# Reshaping a minibinder for a DUF7508 protein

The target was a DUF7508 domain-containing protein from an unclassified member of the Halobacteriales, and its sequence here may represent a single domain.

Target sequence: MPLSKRWRDLDRDAVGATPNRYGVVEFGTDGEVESIEVGVVRDTVKDAVAYGDHGQVRWQAAQNRDHAERLAADHRDRH

Starting binder, 84 residues: SEEKEEFLLKLVEAINHVQDIASEQDVPGGDRFANELFEAQDEYAVIEDAEELRERIIEKARELGRRLGIPPFIVEELISLLEQ

This is the structural model for those sequences.
Amino acid sequence: MPLSKRWRDLDRDAVGATPNRYGVVEFGTDGEVESIEVGVVRDTVKDAVAYGDHGQVRWQAAQNRDHAERLAADHRDRH
Amino acid sequence: SEEKEEFLLKLVEAINHVQDIASEQDVPGGDRFANELFEAQDEYAVIEDAEELRERIIEKARELGRRLGIPPFIVEELISLLEQ
Repeated sequence: MPLSKRWRDLDRDAVGATPNRYGVVEFGTDGEVESIEVGVVRDTVKDAVAYGDHGQVRWQAAQNRDHAERLAADHRDRH
Repeated sequence: SEEKEEFLLKLVEAINHVQDIASEQDVPGGDRFANELFEAQDEYAVIEDAEELRERIIEKARELGRRLGIPPFIVEELISLLEQ
């Protein structure tokens, strides 16, 4: 399943919006996906603000890591 | 239980859905509403009875909606999804 959520600017405000749970995080520029990661959403986005070259982020919270991995696999398969 | 696991998956999907609605409509507090519901899910994880868990989550959603000023149509959409 692709993430169809709105893109948000990758900044500290985005970190404040994230859930503290496993999910799928997509990073991109100008609405184009550059990378797809699984992890605790808040930690993943926080790290990217510190190090990433991406301009945008979006995420989907999952029930657990296994659920997040299935969501990420589906997205990668369709792209 | 299987019923509890099915409810928890439905809950995650419902929270994600209403967070999307709130984001698309620029509703203040939409992200906090979603995040506090995810926290409640974790806090209530000890409840084994799926019906009791659903009632507690709905109760919490109404409380959060009032406290955060979430438009009623968003709170009711969440509840509708949880009662399916």

The site on the target consisted largely of loops, which supplied Lys5 to Arg8, Thr18, Pro19, Arg21, Ala62 and Gln63. Ala61 lay in a strand, and Ala17, Arg42 and His67 in helices. The binder met this surface mainly with its first and second helices. All structures and binding outcomes described here were computed, and none was measured.

Each mutant was built from the best design so far and compared with it. Mutations always refer to the binder.

## Glu5 to Tyr and Asp20 to Ala

Our model estimated that changing Glu5 to Tyr and Asp20 to Ala diminished binding. Both positions lay in the first helix. Asp20 had rested against the target's Lys5 and formed a salt bridge with it, whereas the small, uncharged Ala only grazed the target's Ser4. Position 5 stayed peripheral, trading a faint contact with the target's Gln63 for one with Arg70.

The binder's Asn16 gained packing against the target's Ala61. The lost charge pair was the likeliest cause of the decline, although neither mutation was tried alone. The starting design was kept.

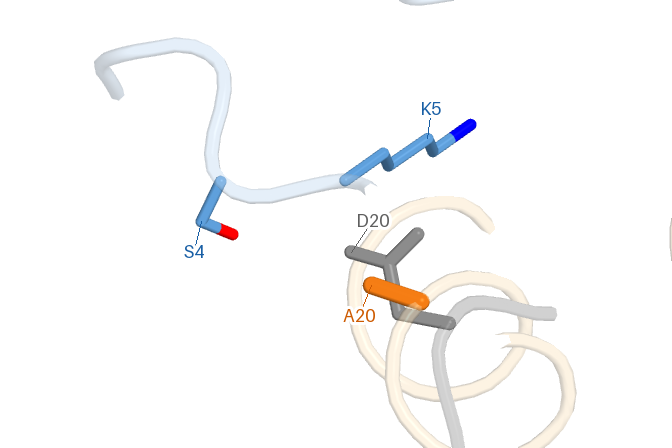
Asp20 to Ala beside the target's Ser4 and Lys5, with the old side chain in gray, the new one in orange and target residues in blue. The close-ups each come from a single predicted structure, whose polar contacts are dashed; a bond that most other predictions lack is treated as absent in the text.

## Leu8 to Thr and Asn16 to Arg

With Leu8 changed to Thr and Asn16 to Arg, the complex was predicted to weaken sharply, and the model could not place the binder reliably. In the first helix, Leu8 had only brushed the target's Gln63, but Asn16 had made a hydrogen bond to the backbone of the target's Ala61. Such a bond depends on precise reach. Arg is much longer than Asn and would also bring positive charge near the target's Lys5, so it was the more plausible culprit in this discarded pair.

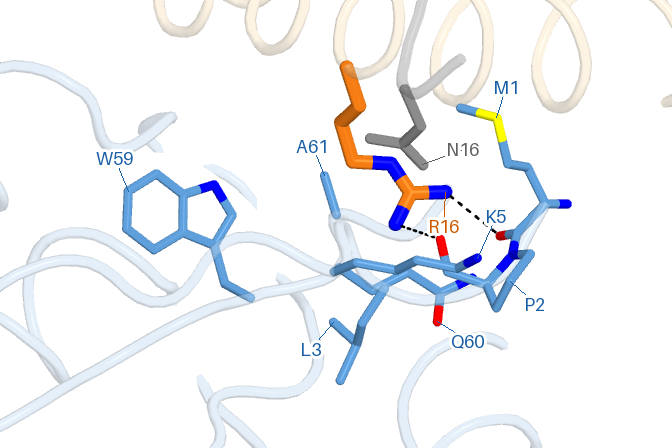
Asn16 to Arg, with target residues including Lys5, Trp59, Gln60 and Ala61.

## Asn16 to Phe

The Asn16 to Phe mutant was expected to bind far less tightly than the best design so far. Again no dependable complex emerged, and this time a single mutation was responsible. A Phe side chain cannot hydrogen-bond to the backbone of the target's Ala61, and its ring needs more room. Together with the Arg mutant, this suggested that position 16 called for a compact polar residue. Asn stayed.

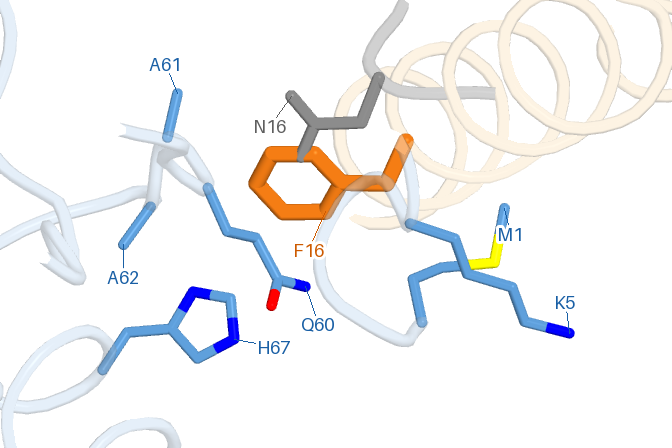
Asn16 to Phe, with target residues including Lys5, Gln60, Ala61 and Ala62.

## Asn35 to Ser

Following the mutation of Asn35 to Ser, the modelled complex showed impaired binding. Asn35, in the second helix, had hydrogen-bonded to the backbone of the target's Ala17 and Thr18 and leaned on Pro19. Ser preserved all of this. The binder even added a hydrogen bond from its Arg32 to the backbone of the target's Gly16, and a salt bridge from its Glu39 to the target's Arg42. The contacts therefore did not explain the decline, a reminder that extra interactions need not make a better design. Ser was not adopted.

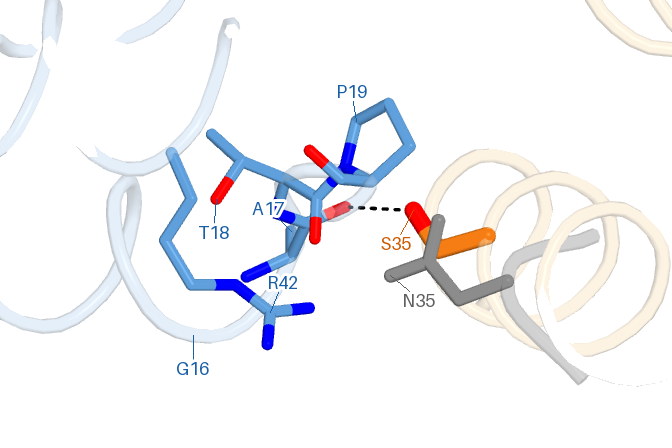
Asn35 to Ser beside the target's Gly16, Ala17, Thr18, Pro19 and Arg42.

## Phe38 to Leu

Per the model, changing Phe38 to Leu moved binding neither clearly up nor down. From the second helix, the Phe ring had lain across the target's Pro19, Arg21 and Ala61. The smaller Leu packed only against Arg21, to which it also made a hydrogen bond involving backbone, while the binder's Val12 picked up contact with the target's Ala61. These gains may have offset the reduced coverage. With no advantage to Leu, Phe was retained.

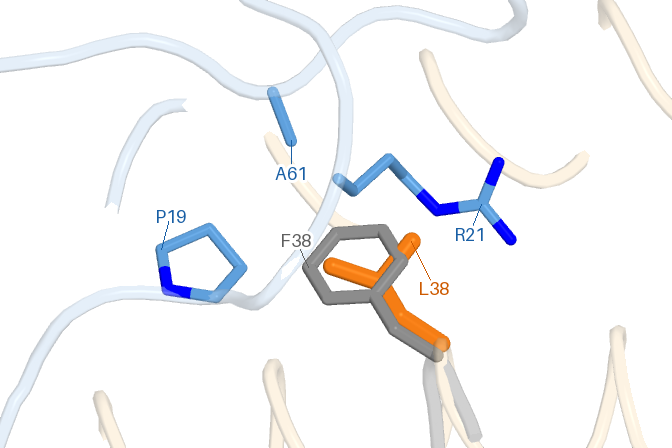
Phe38 to Leu beside the target's Pro19, Arg21 and Ala61.

## Leu9 to His and Phe38 to Leu

Combining Leu9 to His with Phe38 to Leu likely made the design a looser binder. Leu9, in the first helix, had sat against the target's His67, and His kept that contact while also reaching Gln63. Leu38 packed against the target's Arg21 and Ala61 but missed Pro19, and the binder's Gln41 lost its hydrogen bond to Arg21.

Since Leu38 alone had been roughly neutral, suspicion fell on His9 or on the combination. A polar ring may have suited that spot less well than a hydrophobic side chain. Neither mutation was carried forward.

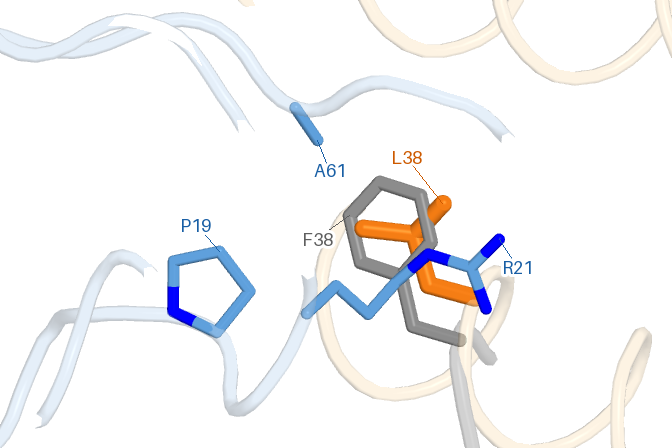
Phe38 to Leu in the double mutant, with the target's Pro19, Arg21 and Ala61.

## Phe38 to Lys

Our model estimated that Phe38 to Lys greatly diminished binding, and it found no convincing arrangement for the two proteins. Leu had at least kept this position nonpolar. Lys would put a positive charge on the patch formed by the target's Pro19 and Ala61, right beside the positive Arg21. Charge repulsion and poorer hydrophobic packing were reasonable explanations, and the mutant was set aside.

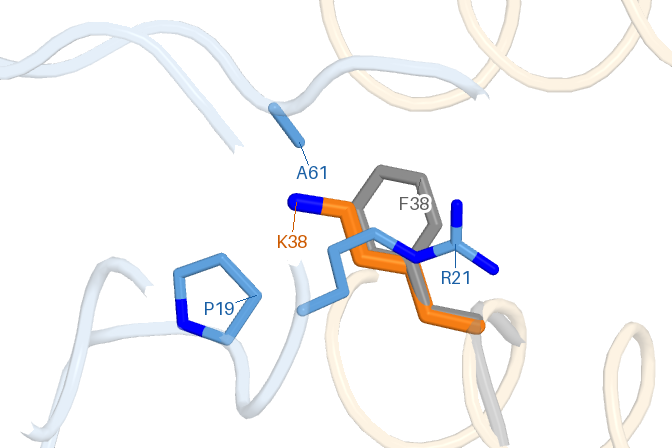
Phe38 to Lys, laid onto the earlier design's pose, with the target's Pro19, Arg21 and Ala61.

## Asp31 to Asn and Asn35 to His

After Asp31 was changed to Asn and Asn35 to His, the predicted complex weakened severely and had no trustworthy binding geometry. Asp31, in the second helix, had formed a salt bridge with the target's Arg8 and packed against Ala17. Asn has nearly the same shape but lacks the charge. One helical turn away, His put a bulkier ring where Asn35 had bonded to the target's backbone. Either mutation could have done the damage, and both were dropped.

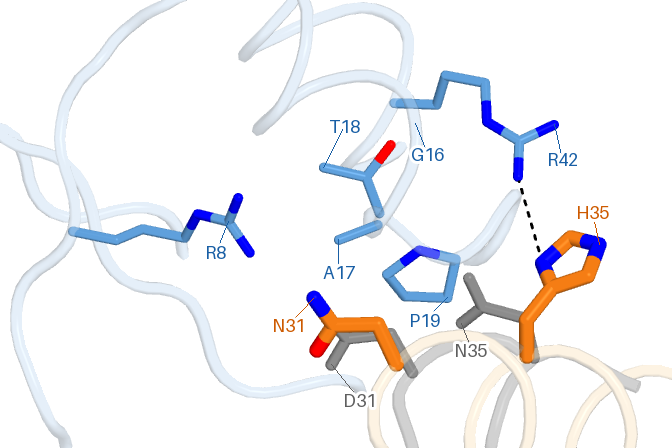
Asp31 to Asn and Asn35 to His, with target residues including Arg8, Ala17, Thr18 and Pro19.

## Glu24 to Gln and Asp42 to Trp

The mutant carrying Glu24 to Gln and Asp42 to Trp was expected to bind much less tightly than the best design so far. Its placement on the target was too uncertain to interpret. Glu24, in the first helix, had made only glancing contact with the target's Arg6, while Asp42, in the second, had formed a salt bridge with the target's Arg21. Replacing that bridge with a large aromatic ring seemed the more disruptive change, but both mutations removed negative charge facing a basic surface. Neither was kept.

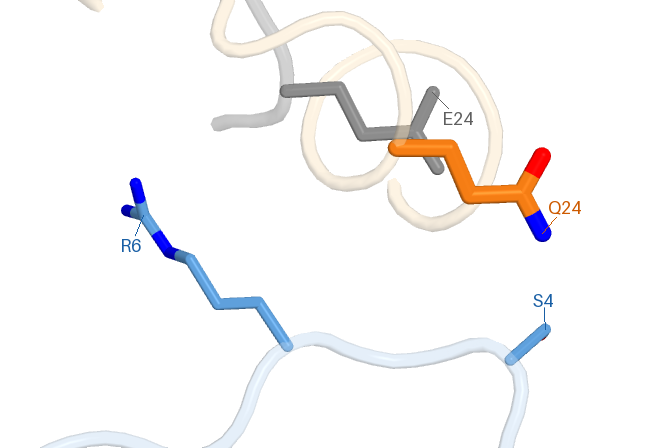
Glu24 to Gln near the target's Ser4 and Arg6.

## Leu9 to Ala and Asn35 to Glu

Following the mutations Leu9 to Ala and Asn35 to Glu, predicted binding was badly impaired, with no credible bound structure. Ala offers little surface to replace the packing of Leu9 on the target's His67. Glu is longer than Asn and cannot ordinarily donate a hydrogen bond, which might make it a poor partner for the backbone of the target's Ala17 and Thr18. Their effects could not be separated, and the starting design remained the best so far.

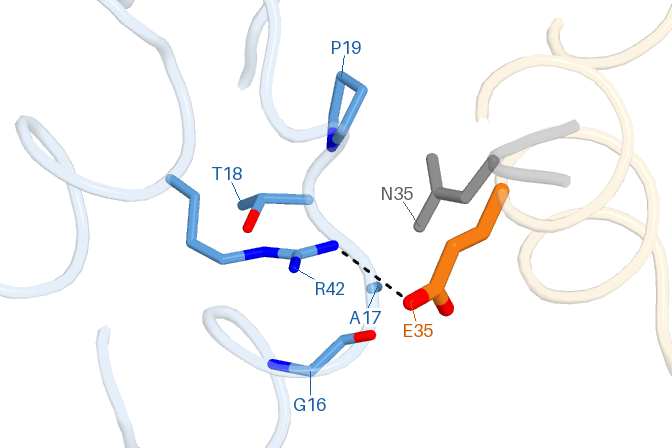
Asn35 to Glu, with target residues including Ala17, Thr18, Pro19 and Arg42.

## Leu8 to Met and Phe38 to Lys

Per the model, Leu8 to Met together with Phe38 to Lys moved binding steeply downward. The binder again lacked a well-defined position on the target. Lys38 had produced this result by itself, presumably by placing charge beside the target's Arg21. Met8, at the edge of the interface, did not rescue it, and the discarded mutant revealed little else about position 8.

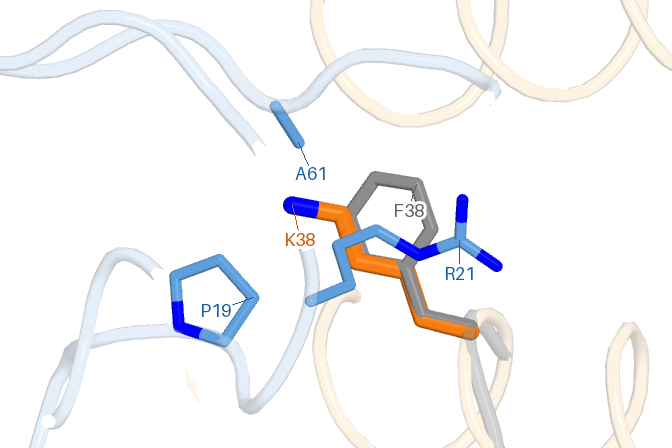
Phe38 to Lys in the double mutant, laid onto the earlier design's pose, with the target's Pro19, Arg21 and Ala61.

## Asp31 to Leu

Asp31 to Leu likely made the design a looser binder than the best so far. The salt bridge to the target's Arg8 disappeared, and Leu only skimmed Arg8 and Ala17, so little packing replaced it. This single mutation supported the idea that position 31 needed a negative charge, consistent with the earlier double mutant containing Asn31. Asp stayed.

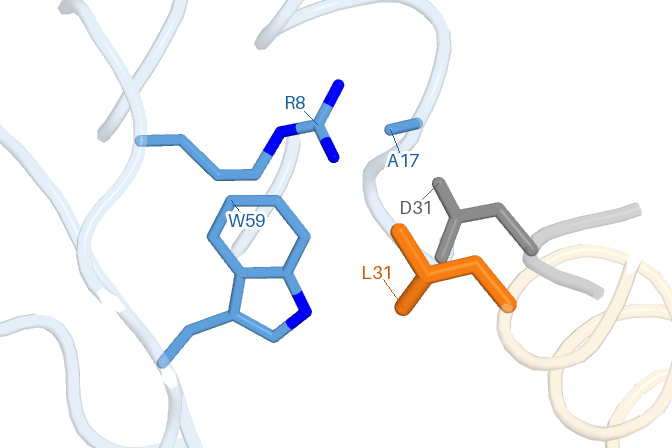
Asp31 to Leu near the target's Arg8, Ala17 and Trp59.

## Ser23 to Asp

Our model estimated that Ser23 to Asp boosted binding. Near the end of the first helix, Ser23 had met the target's Arg6 through a hydrogen bond involving backbone. Asp instead packed against Arg6 and formed a salt bridge with it.

Nearby contacts shifted too. The binder's Asp26 lost its bridge to Arg6, its Asp31 gained one, and its Asn16 added a backbone-mediated hydrogen bond to the target's Lys5. Closer engagement of this basic loop probably accounted for the gain. The Asp23 mutant became the best design so far.

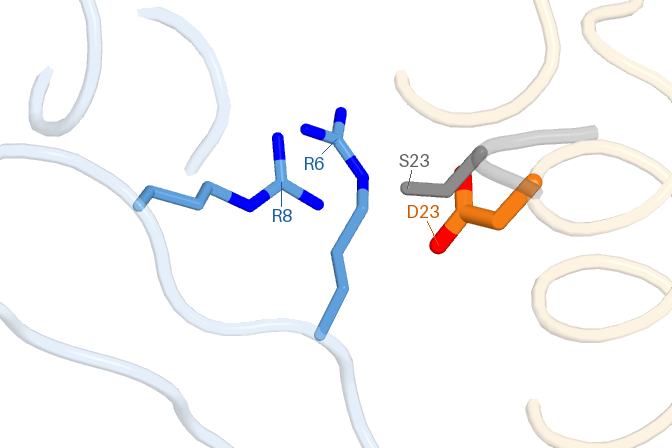
Ser23 to Asp beside the target's Arg6 and Arg8.

## Phe38 to Leu in the Asp23 design

When Phe38 was changed to Leu in this new background, the modelled complex weakened. As in the earlier single mutant, Leu packed and hydrogen-bonded at the target's Arg21 but gave up Pro19 and Ala61. This time no compensating contact appeared elsewhere, which may explain the different result. A mutation that looks harmless in one design can be costly in a close relative. Phe38 was kept.

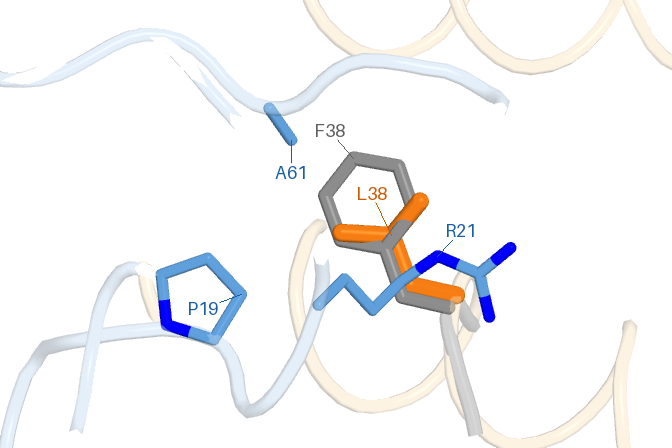
Phe38 to Leu in the Asp23 design, with the target's Pro19, Arg21 and Ala61.

## Asp23 to Phe and Glu43 to Arg

The mutant with Asp23 to Phe and Glu43 to Arg was expected to bind more tightly than the best design so far. Phe23 gave up the salt bridge but spread across the target's Arg6, Trp7 and Arg8, and a hydrogen bond to Arg6 involving backbone returned. Aromatic rings can lie well against arginine's flat end group and hydrocarbon stem. Position 43, in the second helix, had no lasting target contact before or after.

The binder's Asn16 gained packing on the target's Ala61, and its Gln19 bonded to the backbone of the target's Ala17. Meanwhile, the binder's Asn16, Asp31 and Gln41 lost their links to the target's Lys5, Arg6 and Arg21, respectively. Broader packing at position 23 was the most plausible source of the gain, though an indirect effect of Arg43 could not be excluded. Both mutations were carried forward.

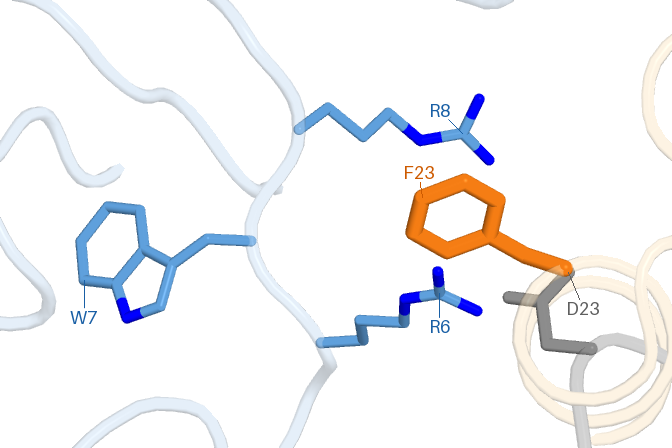
Asp23 to Phe beside the target's Arg6, Trp7 and Arg8.

## Leu11 to Ala and Asp49 to Gly

Following the mutations Leu11 to Ala and Asp49 to Gly, predicted binding was essentially unchanged. Neither position 11, in the first helix, nor position 49, in a loop, consistently touched the target in either design. The hydrogen bond from the binder's Gln19 to the target's Ala17 vanished at no evident cost, suggesting that it contributed little. The mutations were not adopted.

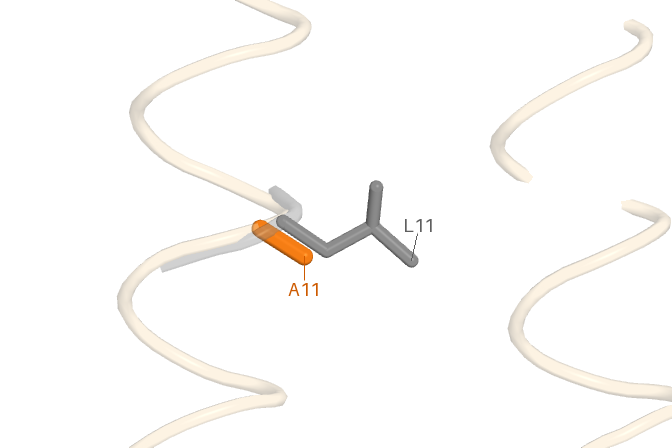
Leu11 to Ala, with no target residue close enough to be drawn.

## Val12 to Thr and Asn35 to Trp

Per the model, Val12 to Thr with Asn35 to Trp moved binding far downward. Val12, in the first helix, had nestled against the target's Ala61, Ala62 and Gln63. Thr kept the packing on Ala62 and hydrogen-bonded to Gln63, but lost Ala61. Trp35 abandoned the target's Ala17, Thr18 and Pro19 and merely brushed Arg42.

The binder's Gln41 regained its bond to the target's Arg21, evidently too little to compensate. Losing the anchor at position 35 looked the greater harm, although Thr12 was never tested separately. The pair was discarded.

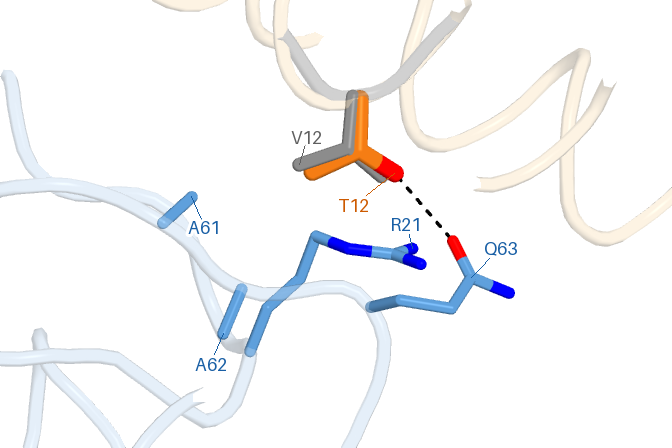
Val12 to Thr, with the target's Arg21, Ala61, Ala62 and Gln63.

## Gln41 to Leu

Gln41 to Leu likely made the binder neither tighter nor looser. In the best design so far, this second-helix residue hydrogen-bonded to the target's Gln63, whereas Leu made only slight contact with the target's Arg21. Gln41 had already switched partners between designs, which fitted a flexible and dispensable interaction. The mutation offered no benefit and was not kept.

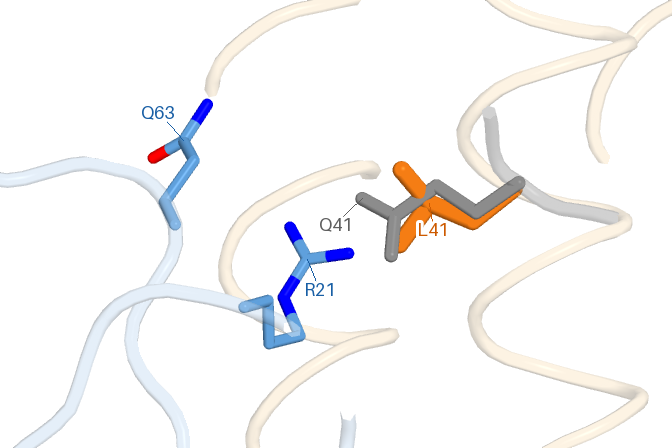
Gln41 to Leu near the target's Arg21 and Gln63.

## The resulting design

The best design overall differed from the start by Ser23 to Phe, reached by way of Asp, and Glu43 to Arg. It was predicted to bind far better than the starting design, and its interface was modelled with confidence.

Final sequence: SEEKEEFLLKLVEAINHVQDIAFEQDVPGGDRFANELFEAQDRYAVIEDAEELRERIIEKARELGRRLGIPPFIVEELISLLEQ

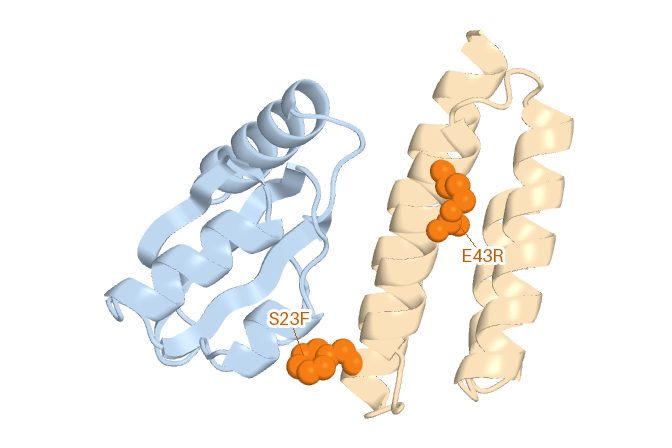
The whole final complex, with the target in pale blue, the binder in pale orange and the changed side chains, Phe23 and Arg43, as orange spheres.

## What this target wants from a binder

The predictions favored acidic side chains facing the target's basic residues. In the final design, the binder's Asp20, Asp26, Asp31 and Asp42 paired with the target's Lys5, Arg6, Arg8 and Arg21, respectively. The evidence was clearest for Asp31, since Asp20 and Asp42 were changed only alongside other residues and Asp26 was never mutated.

They also favored Asn at binder positions 16 and 35, bonding to the target's backbone at Ala61 and at Ala17 and Thr18. Every mutant with a larger residue at either position fared much worse, and even Ser fell short at 35.

For packing, the model preferred Phe38 over the target's Pro19, Arg21 and Ala61, with Leu at best a match. At binder position 23, Asp improved on Ser, and Phe, accompanied by Arg43, did better still along the target's Arg6 to Arg8. The binder's Leu9 and Val12 supplied further nonpolar contact, though they were tested only in double mutants. Binder positions 11, 41 and 49 tolerated the changes tried.

Above all, the predictions argued against bulk at binder positions 16 and 35, a positive charge at 38, and stripping away the acidic partners of the target's lysine and arginines, particularly Asp31.